# Antibody mutations against a cold-shock protein

The target was a cold-shock protein from a Betaproteobacteria bacterium, a member of a family of small nucleic-acid-binding proteins.

Target sequence: MPTGIVRSFNVKHGYGFIRPDDGSKDLFVHSGTVKRAGLKPLCENQRLSYDVRSELDGRRSAVDLKAV

The site centered on a sheet face bearing Tyr15, Phe17, Phe28, His30 and Arg59, flanked by loops carrying Lys12, His13, Asp26, Leu56 and Asp57, and by a helix carrying Lys35 and Arg36. The binder was an antibody Fv.

Starting sequences: VH: EVQLVESGAEVKKPGASVKVSCKASGYTFTDVNMHWVRQAPGQRLEWMGWIYPEKGYAKYSQKFQDRVTITRDTSASTAYMELSSLRSEDTAIYYCARAGESDDYYSYYANLNVMEYWGQGTLVTVSS VL: QSALTQPASVSGSPGQSITISCTGTSSDGDDYYFDSWFQQHPGKAPKLMLYDIDKRASGVSSRFSGSKSGNTASLTISGLQAEDEADYYCSSETESLGNVFGGGTKLTVL

Predicted complex (target, then binder):
Amino acid sequence: MPTGIVRSFNVKHGYGFIRPDDGSKDLFVHSGTVKRAGLKPLCENQRLSYDVRSELDGRRSAVDLKAV
Amino acid sequence: EVQLVESGAEVKKPGASVKVSCKASGYTFTDVNMHWVRQAPGQRLEWMGWIYPEKGYAKYSQKFQDRVTITRDTSASTAYMELSSLRSEDTAIYYCARAGESDDYYSYYANLNVMEYWGQGTLVTVSS
Amino acid sequence: QSALTQPASVSGSPGQSITISCTGTSSDGDDYYFDSWFQQHPGKAPKLMLYDIDKRASGVSSRFSGSKSGNTASLTISGLQAEDEADYYCSSETESLGNVFGGGTKLTVL
Repeated sequence: MPTGIVRSFNVKHGYGFIRPDDGSKDLFVHSGTVKRAGLKPLCENQRLSYDVRSELDGRRSAVDLKAV
Repeated sequence: EVQLVESGAEVKKPGASVKVSCKASGYTFTDVNMHWVRQAPGQRLEWMGWIYPEKGYAKYSQKFQDRVTITRDTSASTAYMELSSLRSEDTAIYYCARAGESDDYYSYYANLNVMEYWGQGTLVTVSS
Repeated sequence: QSALTQPASVSGSPGQSITISCTGTSSDGDDYYFDSWFQQHPGKAPKLMLYDIDKRASGVSSRFSGSKSGNTASLTISGLQAEDEADYYCSSETESLGNVFGGGTKLTVL
């Protein structure tokens, strides 16, 4: 049940970043993850809940997004 | 200065294996992914896979996943690509290529998978 | 299956602008991310020109620019020069964290 706000989302580039409420580093989010969650393209300052996934390439990503 | 120095050319027979090395210098080896890309004579570039050196996790192209193994030795700042069950169509130049670094947070994630620095290439010739 | 399609060849005259396209297709519906462009002269390793669609690699002339519309990324070279004659490859990250190269485009400067 981590929550945070959208810091940026670039529709042209297909990704964005979420600032966690707990003050940890921003999480990467793919546009594909947004689409699979049934959400419209994210807007700056939009509030979400999510799970955190450690990617094989060292990225930490927000997944299973939900509107709050 | 970033440098990637690959091992020397190899001549192999069909059915053998080859292991190409890529020694990295001029940066922190564990911070940045290393890619392997090949190019047969007169043909297109083909991505083979990458390794995340800190953890040793690798991702492989579906075409090569049954025959390729990518590894590293962090104490030697060296990545390795081993291709088994060689065939004549595996005759190619094999490149290592390092992902980029960035001066801001967004570019950091974008650069993790970009191929900014390239080794000189290793010719592997497969002939009977 | 994931593929990036480029024209086989493009030509232009010195001083002109040219554009090379790179169109992604996938039977699995995968999106493509962090599109990059490489220049390769004969006998040389590829050189990164652009990354993340429109960002120039260090030391690359502002004559090289990038854009993307839908699934088609584009490399534009303005003020075409003889030394721009080379092969050009696009590449992209897939959502599964794999990479793919386009088939390459031979640029001839006439």

Antibody residues are marked HC (heavy chain) or LC (light chain), numbered sequentially along each; unmarked residues belong to the target. All structures and outcomes here were computed, and none was measured. Each design was compared with the parent sequence, the best one up to that point.

## HC Y109W + LC I53H

HC Y109W + LC I53H was predicted to weaken binding. In the parent sequence, HC Tyr109 lay against Phe17, Phe28 and Arg59, and LC Ile53 against His13. The mutant could not be placed reliably, so crowding by the larger indole was only a possibility.

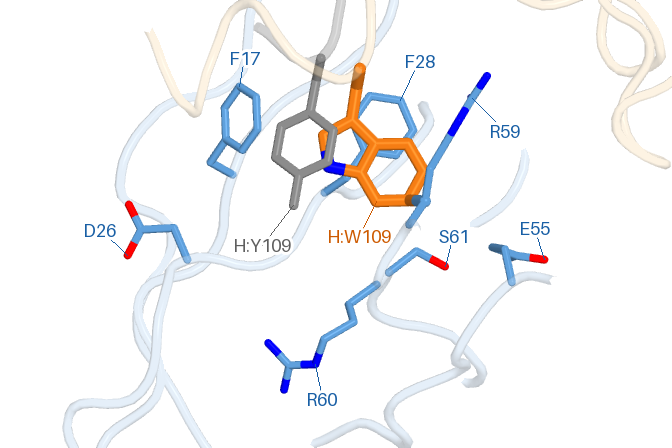
HC Y109W near Phe17, Phe28 and Arg59, with the old side chain gray, the new one orange and target residues blue. These views use one predicted model apiece and draw its polar contacts as dashes; some don't hold up in repeat predictions, and the text doesn't count them.

## LC Y33N + LC F34D + LC I53L

LC Y33N + LC F34D + LC I53L was computed to be strongly unfavorable. LC Tyr33 had rested on Gly14 and His30 and hydrogen-bonded to the Gly32 backbone, while LC Phe34 covered Tyr15 and Phe28. No dependable model emerged, but small polar groups would plausibly cover this aromatic surface poorly.

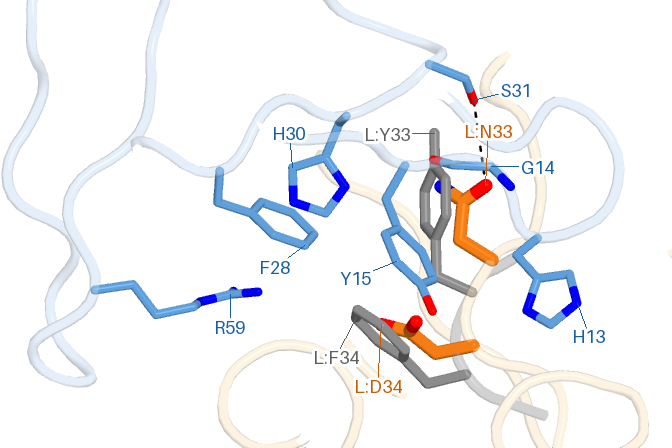
LC Y33N + LC F34D near Tyr15, Phe28 and His30.

## LC D54E

LC D54E was predicted to strengthen binding and entered the parent sequence. The CDR-L2 aspartate had formed a salt bridge with Lys12; glutamate instead hydrogen-bonded to His13, probably helped by its extra methylene. LC Asp31 also gained a hydrogen bond to Ser31.

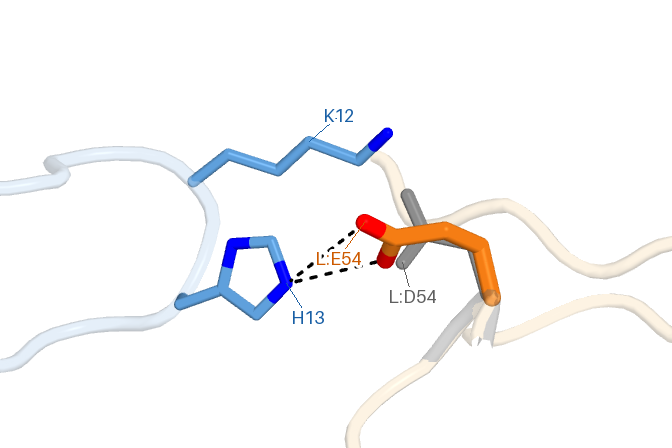
LC D54E beside Lys12 and His13.

## HC Y108S + HC Y109H

The pair HC Y108S + HC Y109H was computed to be unfavorable. Serine gave up a glancing contact with Asp57. Histidine still met Phe17, Phe28 and Arg59 but lacked the tyrosine's hydrogen bond to the Arg60 backbone. Nearby, HC Tyr105 lost Lys25 and HC Tyr106 lost Asp26, suggesting that CDR-H3 had shifted.

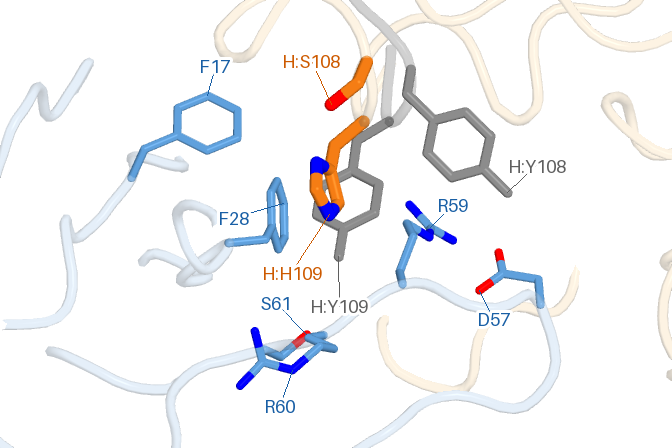
HC Y108S + HC Y109H near Phe17, Phe28, Asp57 and Arg59.

## LC E93Q

Binding was predicted to weaken with LC E93Q. The CDR-L3 glutamate had paired with Arg59, despite lying near the like-charged Asp57, whereas glutamine only brushed His30. The salt bridge was apparently worth more than relief from that repulsion, although CDR-H2 contacts with Leu56 and Gly58 also disappeared.

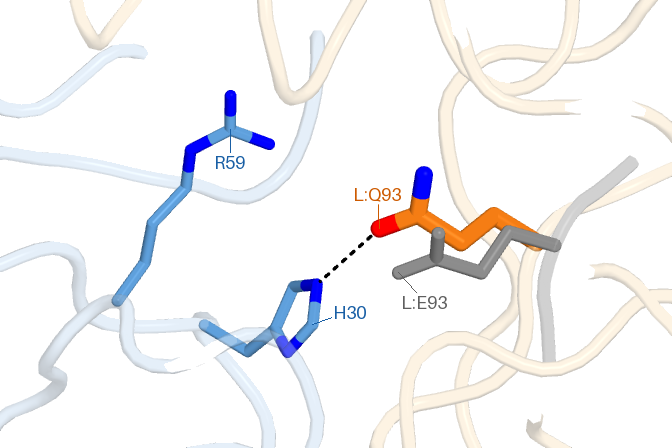
LC E93Q near His30 and Arg59.

## HC Y52R + LC A57S

HC Y52R + LC A57S was computed to be favorable, and both mutations were carried forward. The CDR-H2 arginine kept the tyrosine's packing on Asp57 and Gly58 and added a hydrogen bond to the Leu56 backbone; HC Asn113 gained one to Asp57. A flexible, positive donor plausibly suited this acidic loop. LC position 57 made no lasting contact either way, though its contribution was not separated.

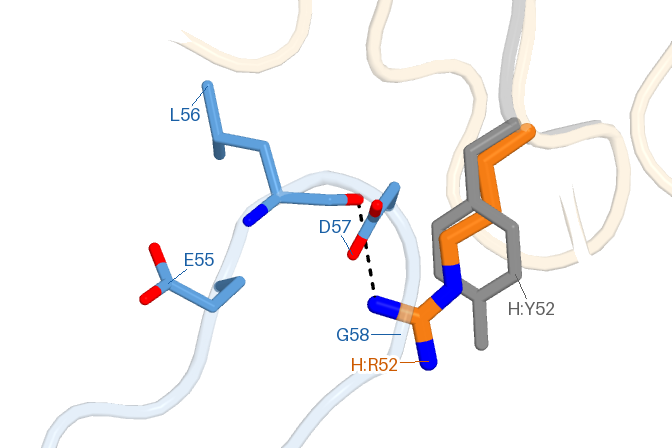
HC Y52R beside Leu56, Asp57 and Gly58.

## HC Y105D + LC L97Y

HC Y105D + LC L97Y was predicted to weaken binding. Aspartate formed a salt bridge with Arg7 but surrendered the tyrosine's packing on Lys25 and Asp26 and its bond to the Asp26 backbone. LC Tyr97 lost the leucine's contacts with Glu55 and Asp57. An exposed ion pair seemingly could not repay those losses.

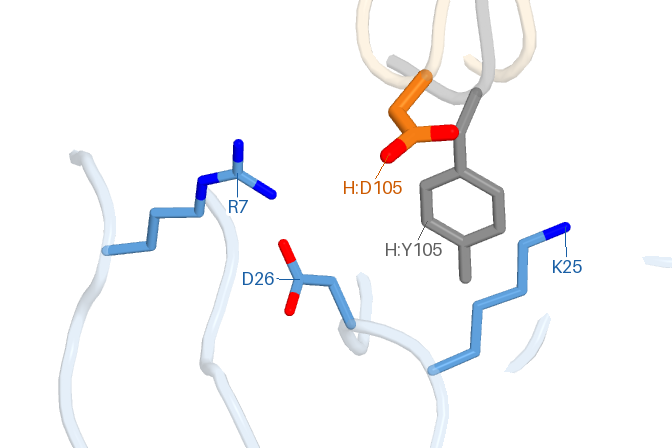
HC Y105D near Arg7, Lys25 and Asp26.

## HC Y109H + HC A110I + LC Y32F

Stronger binding was predicted for HC Y109H + HC A110I + LC Y32F, which became the parent sequence. HC His109 retained Phe17, Phe28 and Arg59 and added a main-chain hydrogen bond to Arg59. HC Ile110 packed against Tyr15, which alanine had only grazed, plausibly burying more of its ring. LC position 32 stayed off the target, while LC Phe34 gained contact with Arg59. This design alone could not apportion the credit.

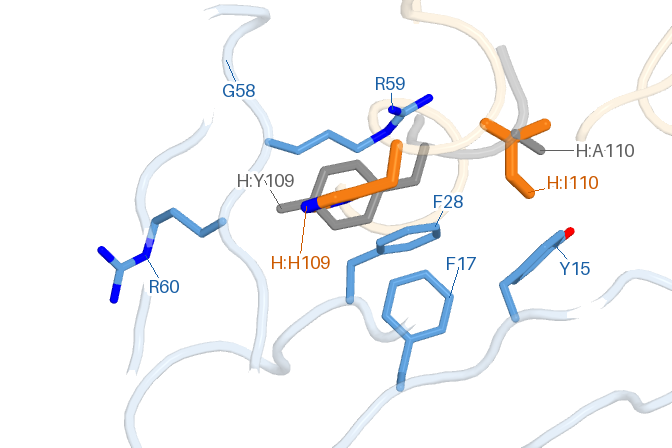
HC Y109H + HC A110I against Tyr15, Phe17, Phe28 and Arg59.

## HC Y106M + LC F34E

HC Y106M + LC F34E was computed to be highly unfavorable. Methionine kept Arg7 and Phe17 but lost the tyrosine's packing and hydrogen bond with Asp26. LC Glu34 formed a salt bridge with Arg59 while leaving Tyr15 and Phe28. Either lost ring could have mattered, and a carboxylate beside an aromatic patch was probably costly to desolvate.

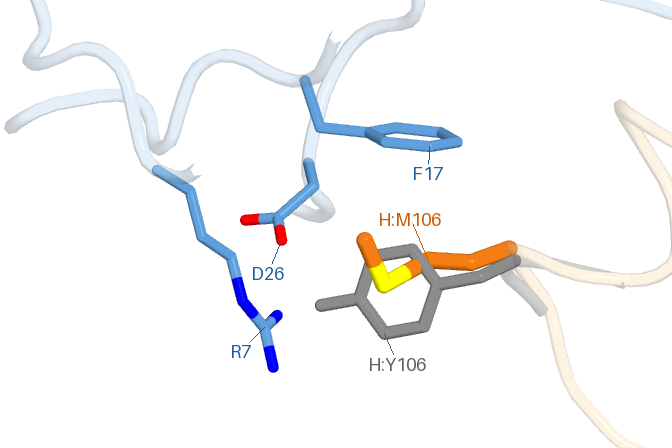
HC Y106M near Arg7, Phe17 and Asp26.

## LC F34Y + LC D52E

A large weakening of binding was predicted for LC F34Y + LC D52E. LC Tyr34 stayed on Tyr15 and Phe28 but exchanged Arg59 for His30. LC Glu52 kept the aspartate's hydrogen bond to Tyr15, yet lost its packing there and its main-chain bond to His13. Both mutations were conservative, suggesting little room for added length in at least one position.

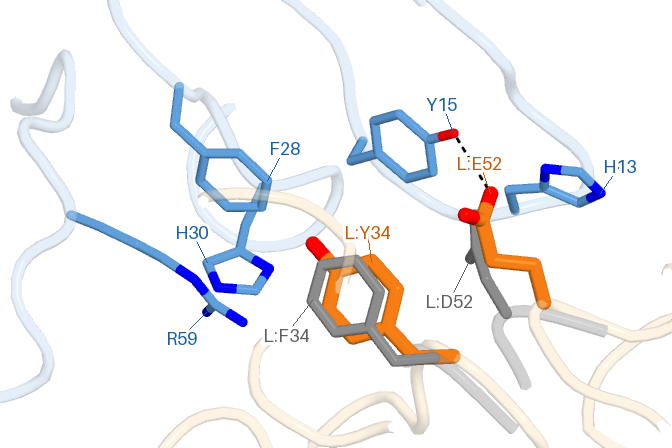
LC F34Y + LC D52E near His13, Tyr15, Phe28 and Arg59.

## HC R52G + HC Y106Q + LC Y33I

HC R52G + HC Y106Q + LC Y33I was computed to be very unfavorable. Glycine abandoned Leu56 and Gly58, and glutamine retained only Phe17. LC Ile33 packed on Gly14, Phe28 and His30 but, lacking a hydroxyl, lost the hydrogen bonds to Ser31 and Gly32. New contacts elsewhere, including a salt bridge from LC Asp30 to Arg36, evidently did not compensate.

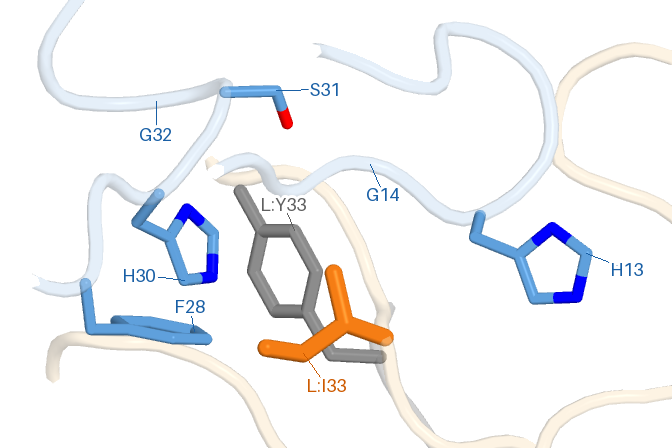
LC Y33I near Gly14, His30, Ser31 and Gly32.

## HC H109Y

The reversion HC H109Y was predicted to weaken binding. Tyrosine made the same contacts with Phe17, Phe28 and Arg59, including the main-chain bond, so these did not explain the difference. Histidine was preferred in this background, though it had been part of an unfavorable pair earlier.

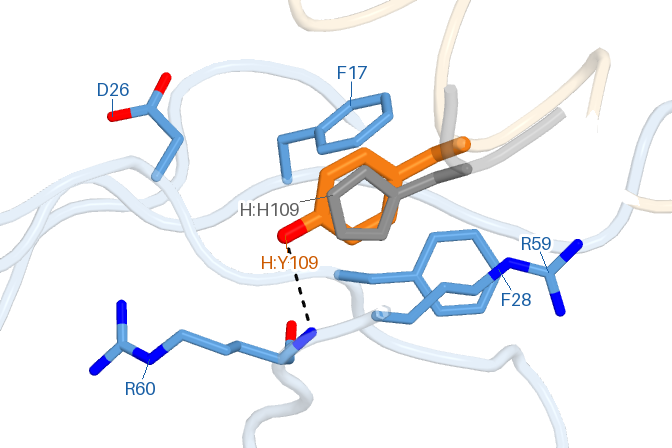
HC H109Y against Phe17, Phe28 and Arg59.

## LC E54L

LC E54L was computed to be unfavorable. Leucine packed against His13 where glutamate had hydrogen-bonded to it. Taken with the earlier aspartate, this suggested that the position needed both reach and a polar tip.

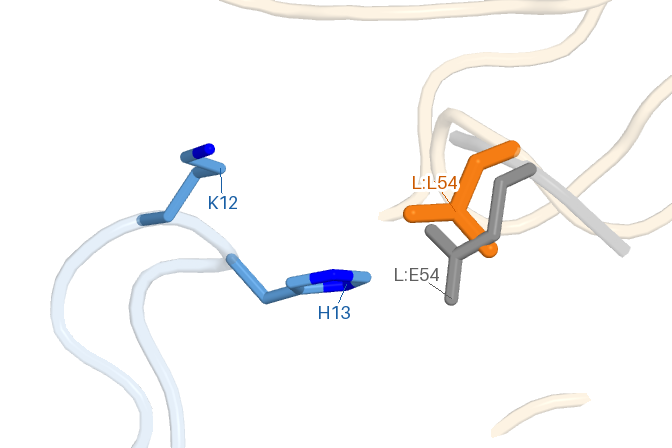
LC E54L beside Lys12 and His13.

## HC Y108H + LC D31T

With HC Y108H + LC D31T, predicted binding weakened. Histidine lost the tyrosine's faint contacts with Asp57 and Gly58, and the CDR-L1 threonine only skimmed Ser31, to which aspartate had hydrogen-bonded. That bond was the more obvious loss, but neither mutation was tried alone.

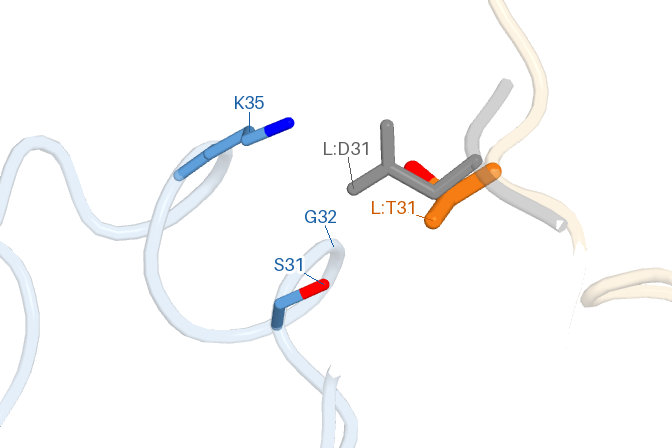
LC D31T near Ser31, Gly32 and Lys35.

## HC L112V + LC G29I + LC E93Y

HC L112V + LC G29I + LC E93Y was computed to be unfavorable. The shorter valine kept Arg59 but lost Asp57, and LC Tyr93 forfeited the Arg59 salt bridge. HC His109 and LC Phe34 also lost interactions with Arg59. LC Ile29 gained packing and a main-chain bond with Arg36, apparently too little to offset the disruption around Arg59.

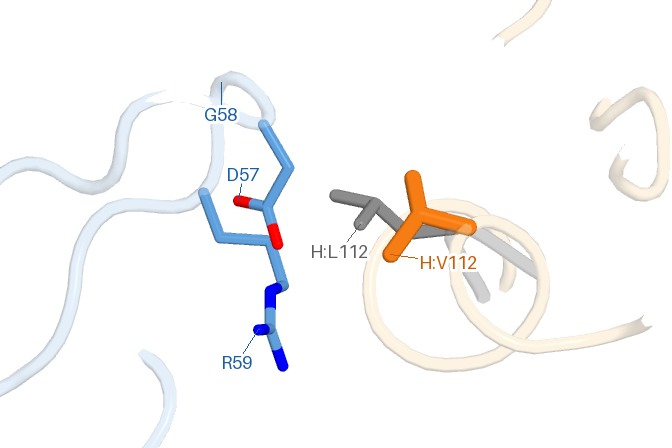
HC L112V near Asp57, Gly58 and Arg59.

## LC L97W

LC L97W was predicted to weaken binding. Leucine had touched only Glu55; tryptophan hydrogen-bonded to it and also reached Phe28, His30 and Arg59. These richer contacts left the outcome unexplained, although the bulky ring may have introduced strain.

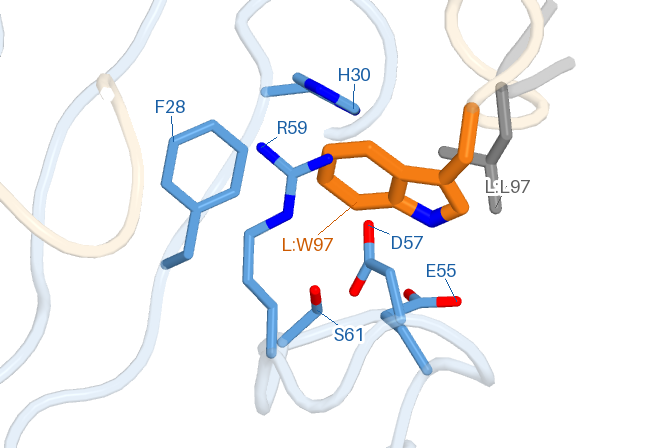
LC L97W among Phe28, His30, Glu55 and Arg59.

## HC Y108S

HC Y108S was computed to be essentially neutral and was not kept. Serine lost only marginal contacts with Asp57 and Gly58, so the ring seemed dispensable here. The earlier unfavorable pairing with HC Y109H may therefore have depended on the combination or its background.

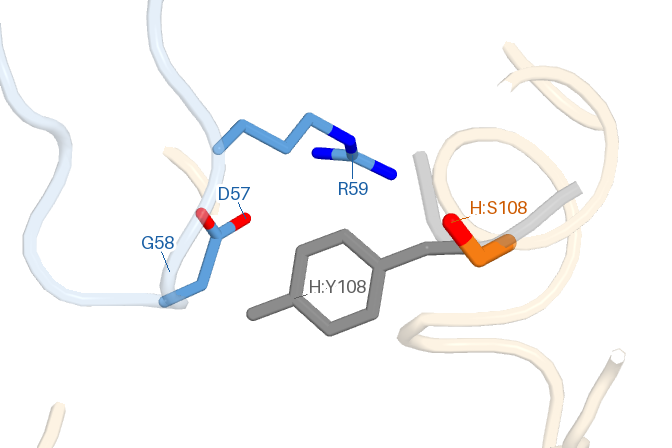
HC Y108S near Asp57, Gly58 and Arg59.

## What the predictions favored

The best design carried HC Y52R + HC Y109H + HC A110I + LC Y32F + LC D54E + LC A57S. It was predicted to bind far more strongly than the starting antibody, with moderate confidence in the modeled interface.

Final sequences: VH: EVQLVESGAEVKKPGASVKVSCKASGYTFTDVNMHWVRQAPGQRLEWMGWIRPEKGYAKYSQKFQDRVTITRDTSASTAYMELSSLRSEDTAIYYCARAGESDDYYSYHINLNVMEYWGQGTLVTVSS VL: QSALTQPASVSGSPGQSITISCTGTSSDGDDFYFDSWFQQHPGKAPKLMLYDIEKRSSGVSSRFSGSKSGNTASLTISGLQAEDEADYYCSSETESLGNVFGGGTKLTVL

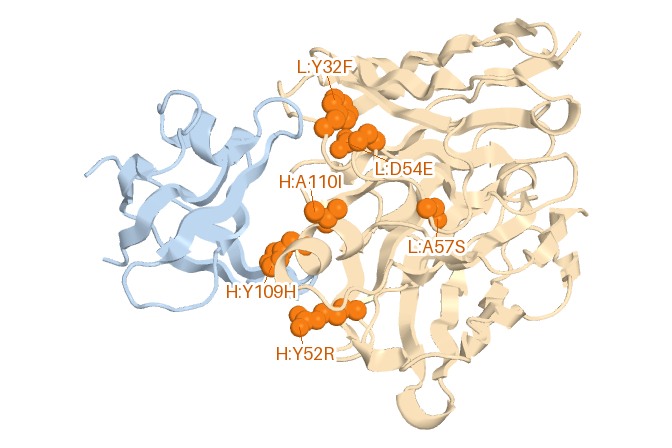
The final complex, with the target pale blue, the binder pale orange and mutated side chains as orange spheres.

The predictions favored covering the target's aromatic face with rings and hydrophobic side chains: HC His109 on Phe17 and Phe28, LC Phe34 on Tyr15 and Phe28, and HC Ile110 on Tyr15. Around it, the better designs held tyrosines that both packed and hydrogen-bonded, at HC 105 and HC 106 toward Asp26 and at LC 33 toward Ser31 and Gly32. They also had HC Arg52 at the Leu56 loop, HC Leu112 against Asp57 and Arg59, and short aspartates at LC 31 and LC 52.

Single mutations gave the firmest evidence, supporting glutamate at LC 93 for Arg59, glutamate at LC 54 for His13, and histidine over tyrosine at HC 109 in the final background. The predictions disfavored large aromatics at LC 97, and designs that traded interface rings for small polar or acidic groups, even when a new salt bridge formed.